Substitutions in an antibody Fv against a Knr4/Smi1-like protein

The target was a Knr4/Smi1-like domain-containing protein from Flavobacteriales: MNNFILTEQVVTTLDVSNLEFEIGITLPEKYKEHILRFNGGCPDEKDCFKGKVIAHFYPIKYGKSPLEKTYDRIKDLLPNKFLNFAYDGGGNPFCFNLNDGINYGKIYYCPMDMGEVEPEFLANSFEEFMNGLTEDCDY

The starting antibody Fv was: VH: EVKLLESGGGLVQPGGSQKLSCAASGFYLFVIHMSWVRQAPGKGLEWIGEISFDGSETNYTPSLKDKFIISRDNAKNTLYLQMSKVRSEDTALYYCARLGSGGSLYWGQGTTLTVSS VL: DIVMTQAAFSNPVTLGTSASISCRSSKSLTRRRRVKSYYWYLQKPGQSPQLLIYQVSKRASGVPDRFSSSGSGTDFTLRISRVEAEDVGVYYCAQSEDFLYTFGGGTKLEIK

Computed backbone of the complex, before any changes:
């Protein structure tokens, strides 16, 4: 179990439901379980997945740049119903694919520093992603 | 092609103000954290500060925080460095840099600011 | 502030031999349980700095495997096997803990 530091104020199930209503998208259950324990912040120890460093998770409701605001700013640059949930040291987002169907909840790295976004598949679920975090990047 | 191009250097009088620009191309600035670094002639690298992708947070080298303001205009894909009350010690090559994965820096070519004596 | 200390010059090296460049931080770089925010940059004559190493030991894209880096706590070393003429320049160590980036003073690599 990876600990998170520098988290924002704890949120409630109502706060999570309000987020889903605001963005018009249902969030993966394991991600909702995570943000109820750790709102934003960064992984304390294991922060690497397939050579990508996870610097921070976006908080909801609280913080200077909560998910509600950042999603609104970048959603038109992302593929349809991709939702940013974390970012690397440069600000490139990690996203869920939240389209209905077999791809729902899959995780992609969406580098935005090369013009058009070309999502790179990472994991089949948030649980797989979190369980796959390591201390070392193989890159 | 990903490119950072600094401009706005040149000769400036002591006590004056100057604003440097960094034009980004090949990527969208508003999703990437950015930084400024300077290098005085014959000297090493000195980090000035960084600004978050949305401009909501800035961090500066403590000894420099009252001299510099980092800002960004994401609609113009441009990063700025505003400096005030320049002195001869501010003569340097000024680089902008983007932050990559893990916080590493990827540098532009730099623009030279010369403070006349 | 964390001060990064390097010697200003390496011993001049013969082409094809090995070189080592040391860097010491004034404070252990273990904010978490391991060092992650540690870098090496090379500035060749007349050029902008370029990333060589990140996360203590990871080579940046395009960096030859004759470059390696190791270290922990306060002591860090960049090693260059089979030094080539193109390796001439100033090598900077750097750290980025606690939202502050600091560079070492740079070590100039010279070829005999």
């Amino acid at each position: 179990m990876n600990n998170f530091i520098l988290t924002e104020q704890v949120v409630t199930t109502l706060d999570v439901s309000n987020l889903e209503f605001e963005i018009g998208i249902t969030l993966p259950e394991k991600y909702k379980e995570h943000i109820l324990r750790f709102n934003g912040g960064c992984p304390d120890e294991k922060d690497c997945f397939k050579g990508k460093v996870i610097a921070h998770f976006y908080p909801i409701k609280y913080g200077k740049s909560p998910l509600e605001k950042t999603y609104d700013r970048i959603k038109d640059l992302l593929p349809n119903k991709f939702l940013n949930f974390a970012y690397d040291g440069g600000g490139n987002p990690f996203c869920f694919n939240l389209n209905d169907g077999i791809n729902y909840g899959k995780i992609y790295y969406c580098p935005m520093d090369m013009g058009e976004v070309e999502p790179e598949f990472l994991a089949n679920s948030f649980e797989e992603f979190m369980n796959g975090l390591t201390e070392d990047c193989d890159y | 092609e990903v490119k950072l191009l600094e401009s706005g250097g040149g000769l400036v009088q002591p006590g004056g103000s100057q604003k440097l620009s960094c034009a980004a191309s090949g990527f969208y600035l508003f999703v990437i954290h950015m930084s400024w670094v300077r290098q005085a002639p014959g000297k090493g690298l000195e980090w000035i500060g960084e600004i978050s992708f949305d401009g909501s947070e800035t961090n500066y080298t403590p000894s420099l925080k009252d001299k510099f303001i980092i800002s960004r205009d994401n609609a113009k894909n441009t990063l700025y460095l505003q400096m005030s009350k320049v002195r001869s010690e501010d003569t340097a090559l000024y680089y902008c840099a983007r932050l990559g994965s893990g916080g590493s820096l990827y540098w532009g070519q730099g623009t030279t600011l010369t403070v006349s004596s | 502030d964390i001060v990064m200390t390097q010697a200003a010059f390496s011993n001049p090296v013969t082409l094809g031999t090995s070189a080592s460049i040391s860097c010491r931080s004034s404070k252990s770089l273990t904010r978490r349980r391991r060092v992650k925010s540690y870098y090496w940059y090379l500035q060749k004559p007349g050029q902008s700095p370029q990333l060589l190493i990140y996360q203590v030991s990871k080579r940046a894209s395009g960096v030859p495997d004759r470059f390696s880096s190791s270290g922990s706590g306060t002591d860090f070393t960049l090693r260059i096997s089979r030094v080539e003429a193109e390796d001439v320049g100033v090598y900077y160590c750097a750290q980025s803990e606690d939202f502050l980036y600091t560079f070492g003073g740079g070590t100039k690599l010279e070829i005999k």

All structures and outcomes here were computed rather than measured, so real binding may differ.

The first design put H:V31I and L:R34F in the binder, and predicted binding stayed about the same. (H: and L: mark the heavy and light chains, target residues have no prefix, and each chain is numbered sequentially.) H:V31 in CDR-H1 had rested against M112, while L:R34 in CDR-L1 had formed a salt bridge with D47 and a hydrogen bond to the E135 backbone. Phenylalanine can make neither polar contact, but the variant could not be placed reliably, leaving the tie unexplained. The start remained the running best.

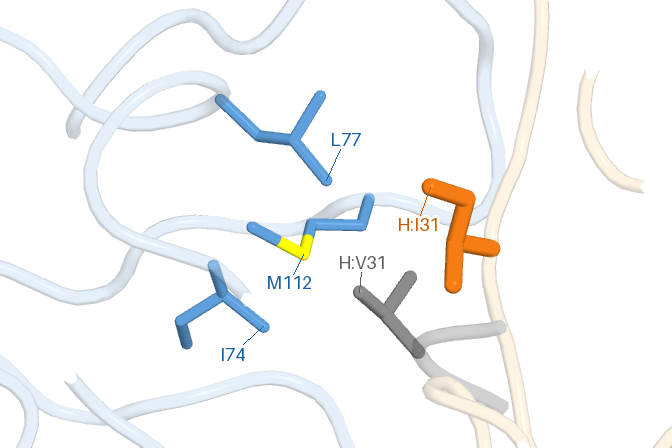
H:V31I is shown with the old side chain in gray, the new one in orange, and target residues I74, L77 and M112 in blue. Dashes in these pictures mark polar contacts in a single prediction; the text goes by what most predictions agree on, which may be fewer bonds.

With H:Y28H and H:S101D, the binder's predicted hold on the target tightened greatly. H:Y28 had only grazed L77, whereas histidine settled against this helix residue. In CDR-H3, aspartate replaced a loosely engaged serine and formed a salt bridge with K52, although it also lay near the like charge of D88. H:F30 gained a backbone hydrogen bond to R73, and H:G100 lost its bond with G90. Either the packing or the charge pair could explain the gain, and both substitutions were carried forward.

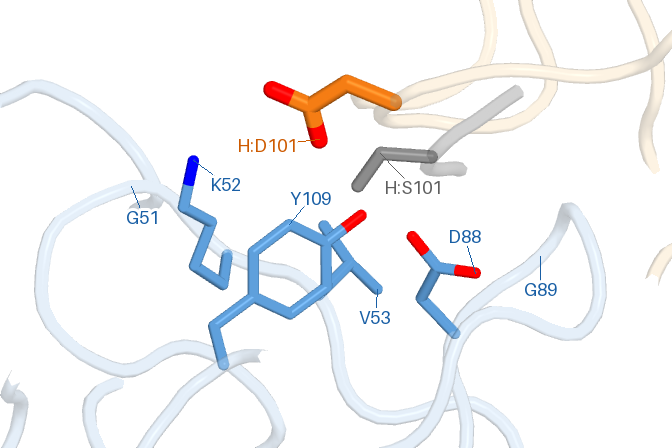
H:S101D is shown with target residues K52, V53 and D88.

For H:G103L with L:R32Y, modelled binding deteriorated sharply versus the running best. H:G103 in CDR-H3 had skimmed G89 and G90, and L:R32 had leaned on E45. No trustworthy pose emerged, so crowding by leucine and the loss of a positive charge beside an acidic loop were only possible explanations.

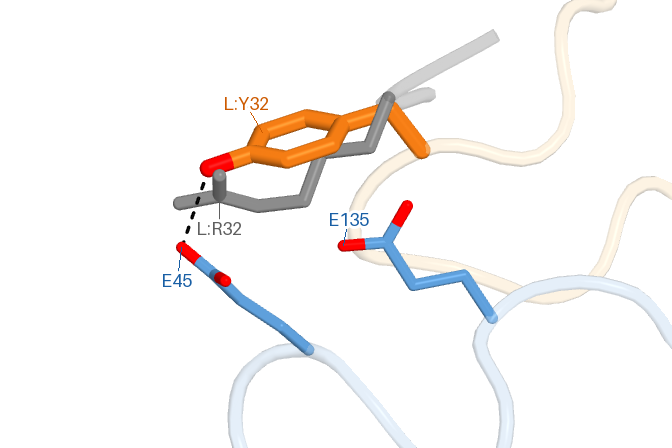
L:R32Y is shown with target residues E45 and E135.

There was reason to expect that H:G100R and L:R32E made binding weaker. Where glycine had made only glancing contact, H:R100 reached M114 and formed a salt bridge with D113. However, L:E32 gave up the contact with E45, plausibly through repulsion, and CDR-H1 lost contacts with R73, I74 and M112. The added salt bridge apparently did not cover those losses, and the pair was dropped.

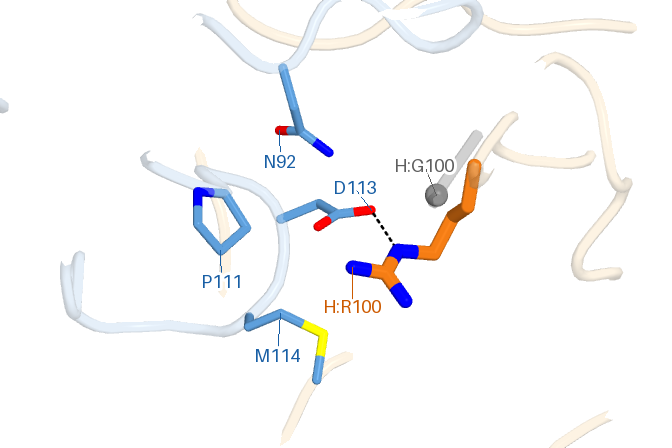
H:G100R is shown with target residues N92, D113 and M114.

Swapped into the running best, H:F53W and H:G100F severely impaired predicted binding. H:F53 in CDR-H2 had nestled against Y58, Y87 and G91, and H:G100 had sat close to G90 and N92. Both substitutions added bulk that may not have fitted, though the new arrangement was too uncertain to confirm a clash.

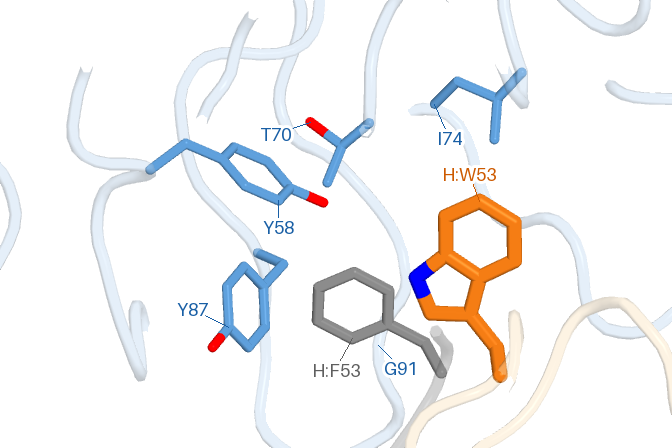
H:F53W is shown with target residues Y58, Y87 and G91.

The next design combined H:F30M, H:R98D and H:G100Q, and the computed outcome was a steep decline. H:F30 had touched L77, H:G100 had brushed D113, and H:R98 in CDR-H3 had held D113 through a salt bridge and a hydrogen bond to its backbone. Facing that aspartate with another was a likely liability, but without a dependable pose or separate variants the cause stayed open.

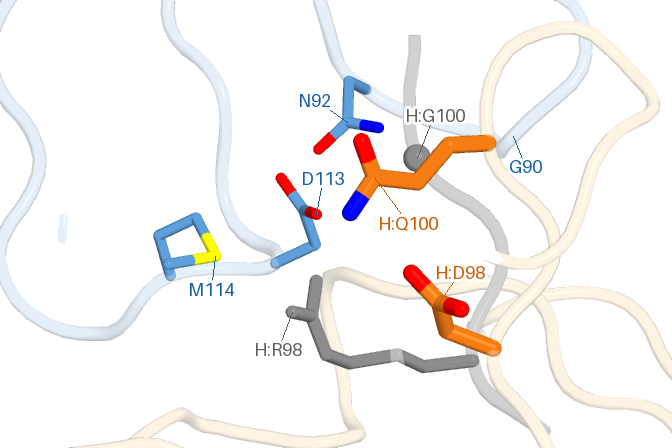
H:G100Q and H:R98D are laid onto the earlier design's pose, beside target residues G90, N92, D113 and M114.

H:V31A and H:H33F in the binder were predicted to strengthen binding. Alanine kept the M112 contact but released I74, which H:F30 now touched along with R73. H:F33 preserved the backbone hydrogen bond with G90 and the packing on G90 and G91, and also reached the strand residue Y87. A nonpolar ring plausibly suited this surface, since glycines leave their backbone open to flat side chains. The design became the running best, despite losing the salt bridge from L:R34 to D47.

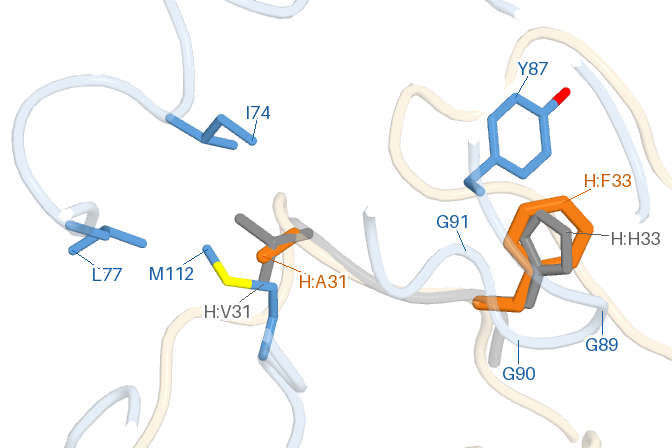
H:H33F and H:V31A are shown with target residues I74, Y87, G90, G91 and M112.

With H:S56D and H:G100L, the modelled hold loosened greatly. H:S56 in CDR-H2 had touched K64 and hydrogen-bonded to S65, whereas aspartate formed salt bridges with K69 and R73. H:L100 gained a backbone hydrogen bond with G90. These looked attractive locally, but the binder shifted, taking H:V2 and H:F27 off M114 and breaking the bond from H:F30 to R73. That displacement may have outweighed the new charge pairs.

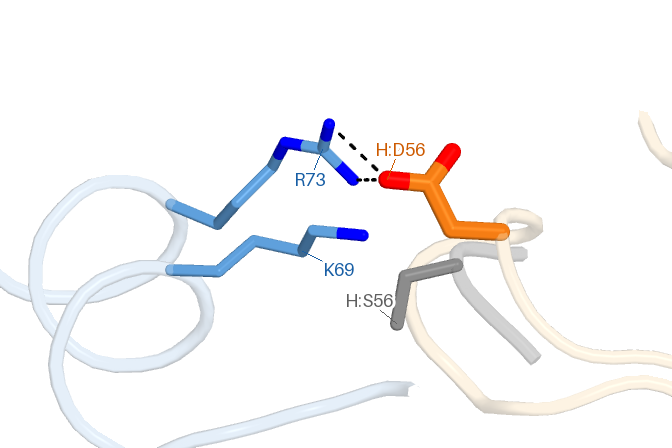
H:S56D is shown with target residues K69 and R73, with the old binder laid onto the new pose.

For H:G26F with L:Q55E, predicted binding fell far below the running best. H:G26 had shared a backbone hydrogen bond with G115, and L:Q55 in CDR-L2 had bonded to the G51 backbone. Glycine allows backbone shapes that phenylalanine disfavors, and glutamate cannot donate a hydrogen bond as glutamine does. Either could have mattered, but the variant's placement was unresolved.

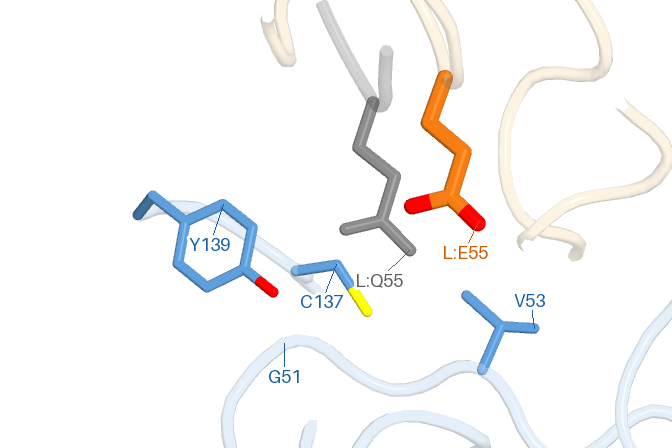
L:Q55E is shown with target residues G51, V53 and C137.

H:D54S and L:K36H were expected to make binding weaker. Serine kept the hydrogen bond that H:D54 had made to S65. L:H36 still touched V53, but offered only a hydrogen bond to D47, where lysine had formed a salt bridge and also bonded to the E135 backbone. Losing a long, positive side chain among acidic loops seemed the likelier cause, although H:F53 also came away from R73.

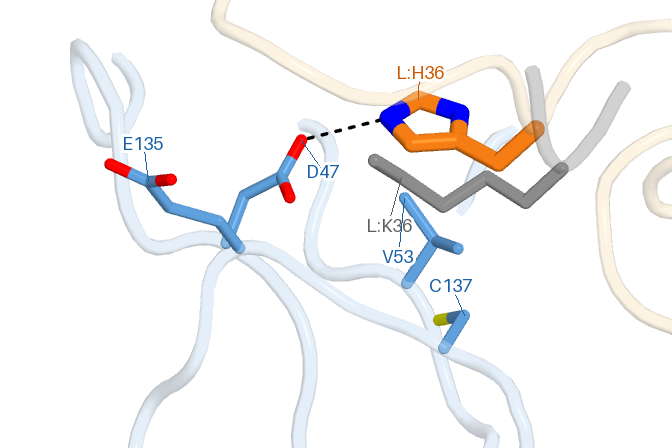
L:K36H is shown with target residues D47, V53 and E135.

Introduced into the running best, H:F30L and H:E57T boosted predicted binding. Leucine reproduced phenylalanine's packing on R73, I74 and L77 and its backbone hydrogen bond to R73. H:E57 had lacked a consistent partner, and threonine only grazed K64. These contacts did little to explain the gain, which may have been indirect, as H:D54 now lay against R73 and H:G100 recovered its backbone bond with G90. Both substitutions were kept.

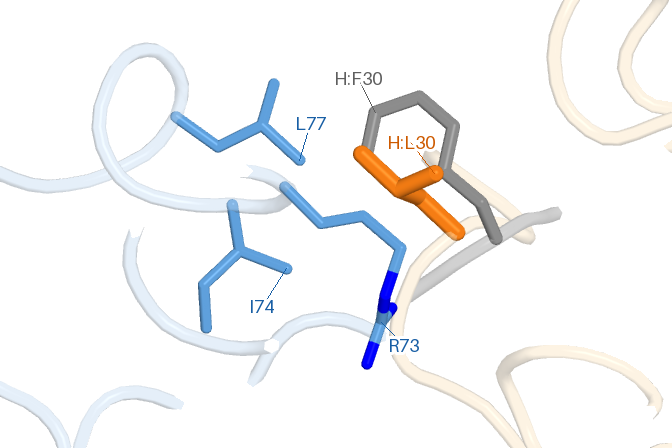
H:F30L is shown with target residues R73, I74 and L77.

The binder then received H:A31V and H:G103Y, and the computed result was a decline. Valine added I74 to alanine's M112 contact, while tyrosine pressed on A55 and G89, where glycine had scarcely reached G89. H:D54 lost its packing on R73. The larger side chains may have disturbed the surrounding fit, and neither was retained.

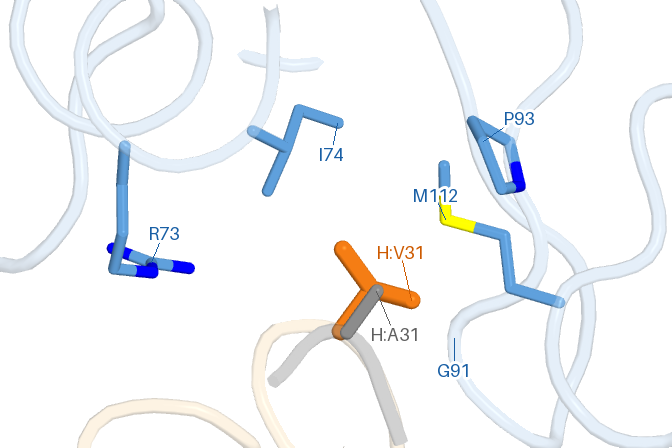
H:A31V is shown with target residues I74, G91, P93 and M112.

H:F27N and L:R32K in the binder weakened predicted binding greatly. H:F27 had lain against D113, but asparagine found no lasting contact, while L:K32 stayed peripheral like the arginine before it. The bond from H:G26 to G115 disappeared, as did the packing of H:H28 on L77 and H:L30 on R73. This suggested that the ring had helped to position CDR-H1. A renewed salt bridge from H:D101 to K52 did not rescue the design.

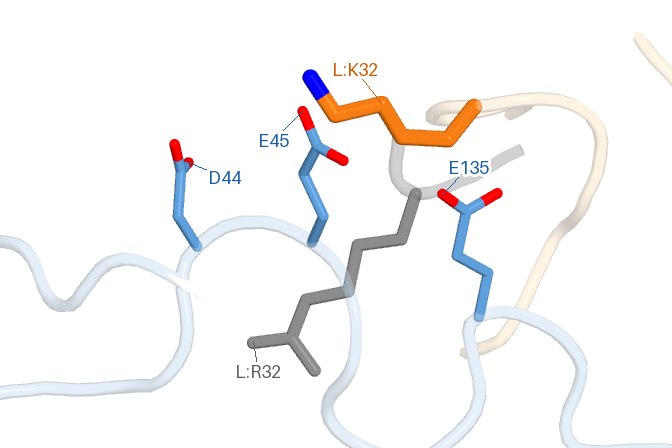
L:R32K is shown with target residues D44, E45 and E135, with the old binder laid onto the new pose.

With H:A31V and H:S56T, the predicted hold became far looser. Valine again reached I74 as well as M112, threonine kept serine's hydrogen bond to S65, and H:F53 lost Y87. Such modest changes did not account for so large a drop. Both designs restoring valine had fallen behind, which hinted that alanine suited this background, though neither isolated it.

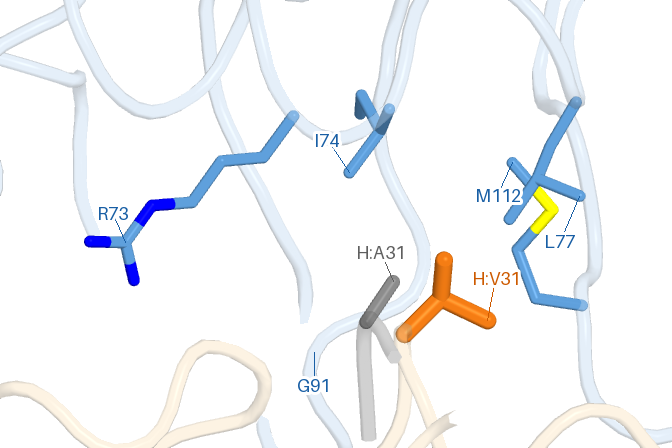
H:A31V is shown with target residues R73, I74, L77 and M112.

Swapped into the running best, H:I32L, H:F53P and L:T30S improved modelled binding. Leucine kept isoleucine's contacts with M112 and D113, and neither L:T30 nor L:S30 engaged the target steadily. Proline gave up phenylalanine's packing on Y58, S65, T70 and Y87 and only brushed R73, so that ring was apparently dispensable here. H:F27 gained M114 as the framework residue H:V2 lost it. Proline may have stiffened CDR-H2, but the contacts gave no clear explanation. All three were carried forward.

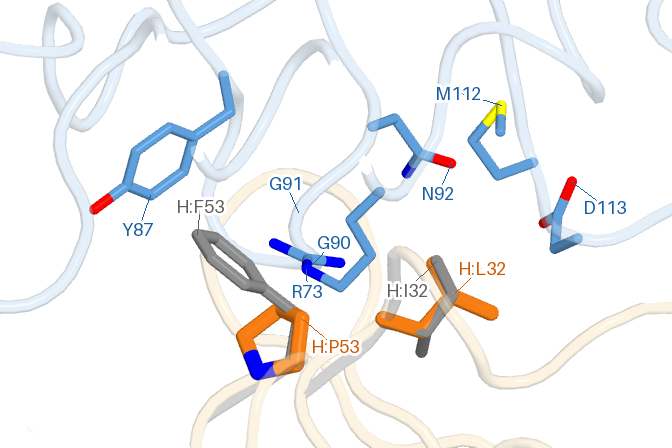
H:I32L and H:F53P are shown with target residues R73, Y87, M112 and D113.

Another design introduced H:F27L and H:F33L, and the predicted outcome was a large decline. H:L27 kept D113 but lost M114, while H:L33 kept its packing and backbone bond with G90 but lost Y87 and G91. New contacts from H:H28 to M112 and G115 did not compensate. Leucine probably covered too little surface at one or both positions.

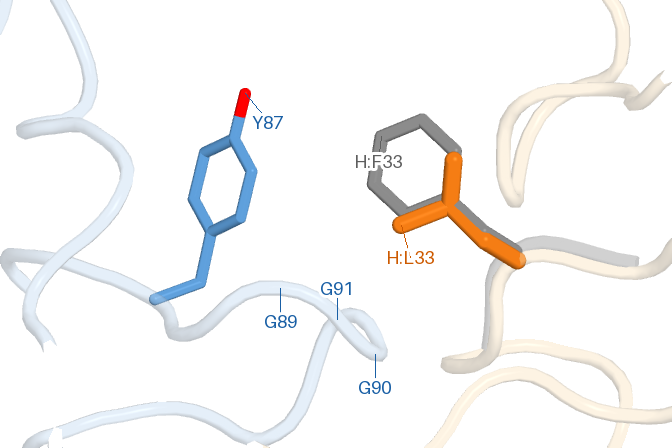
H:F33L is shown with target residues Y87, G89, G90 and G91.

H:D54H and H:L99F in the binder were predicted to weaken binding severely. Histidine exchanged aspartate's hydrogen bond to S65 for one to R73 and added packing on T70. In CDR-H3, phenylalanine pressed on G90, which leucine had only skimmed. Meanwhile, H:L30 lost its backbone bond to R73, H:D101 its bond to the V53 backbone, and H:F27 its contact with M114. Removing a negative charge beside R73 or adding bulk at G90 could have unsettled the interface, and the pair was discarded.

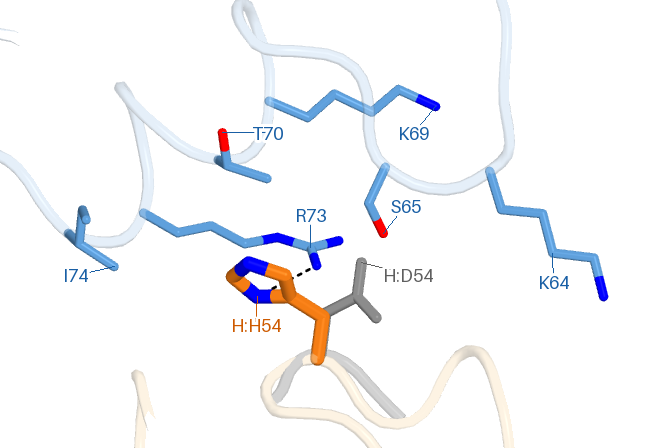
H:D54H is shown with target residues S65, T70 and R73.

The best design overall carried H:Y28H, H:F30L, H:V31A, H:I32L, H:H33F, H:F53P, H:E57T, H:S101D and L:T30S. It had a confidently modelled interface and was predicted to bind far better than the start. Its sequence was: VH: EVKLLESGGGLVQPGGSQKLSCAASGFHLLALFMSWVRQAPGKGLEWIGEISPDGSTTNYTPSLKDKFIISRDNAKNTLYLQMSKVRSEDTALYYCARLGDGGSLYWGQGTTLTVSS VL: DIVMTQAAFSNPVTLGTSASISCRSSKSLSRRRRVKSYYWYLQKPGQSPQLLIYQVSKRASGVPDRFSSSGSGTDFTLRISRVEAEDVGVYYCAQSEDFLYTFGGGTKLEIK

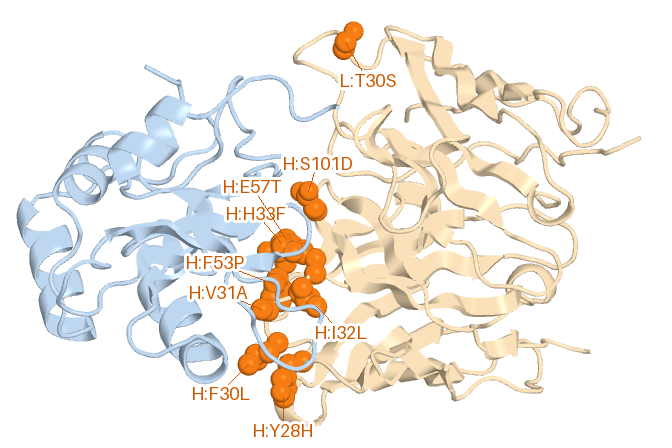
The whole final complex is shown with the target in pale blue, the binder in pale orange, and side chains that differ from the start as orange spheres.

The predictions favored an interface built around CDR-H1, although substitutions always came in groups, so preferences at single positions remained inferences. H:H28 and H:L30 supplied medium-sized side chains for the helical surface at R73 and L77, while small H:A31 and aliphatic H:L32 met M112. Aromatic rings were favored at H:F27, against D113 and M114, and at H:F33, against Y87, G90 and G91. Backbone hydrogen bonds tied H:G26 to G115, and H:F33 and H:G100 to G90.

Around that core, the predictions favored positive side chains facing acidic loops, with H:R98 at D113, L:K36 at D47 and, less clearly needed, L:R34 at D136. Short polar H:D54 and H:S56 suited S65. H:D101 ended up bonded to the V53 backbone without its earlier K52 salt bridge. The predictions argued against adding bulk at H:G26, H:G100 or H:G103, replacing the rings at H:F27 and H:F33, or removing the positive charge at H:R98 or L:K36. They also disfavored designs that gained a salt bridge while loosening CDR-H1.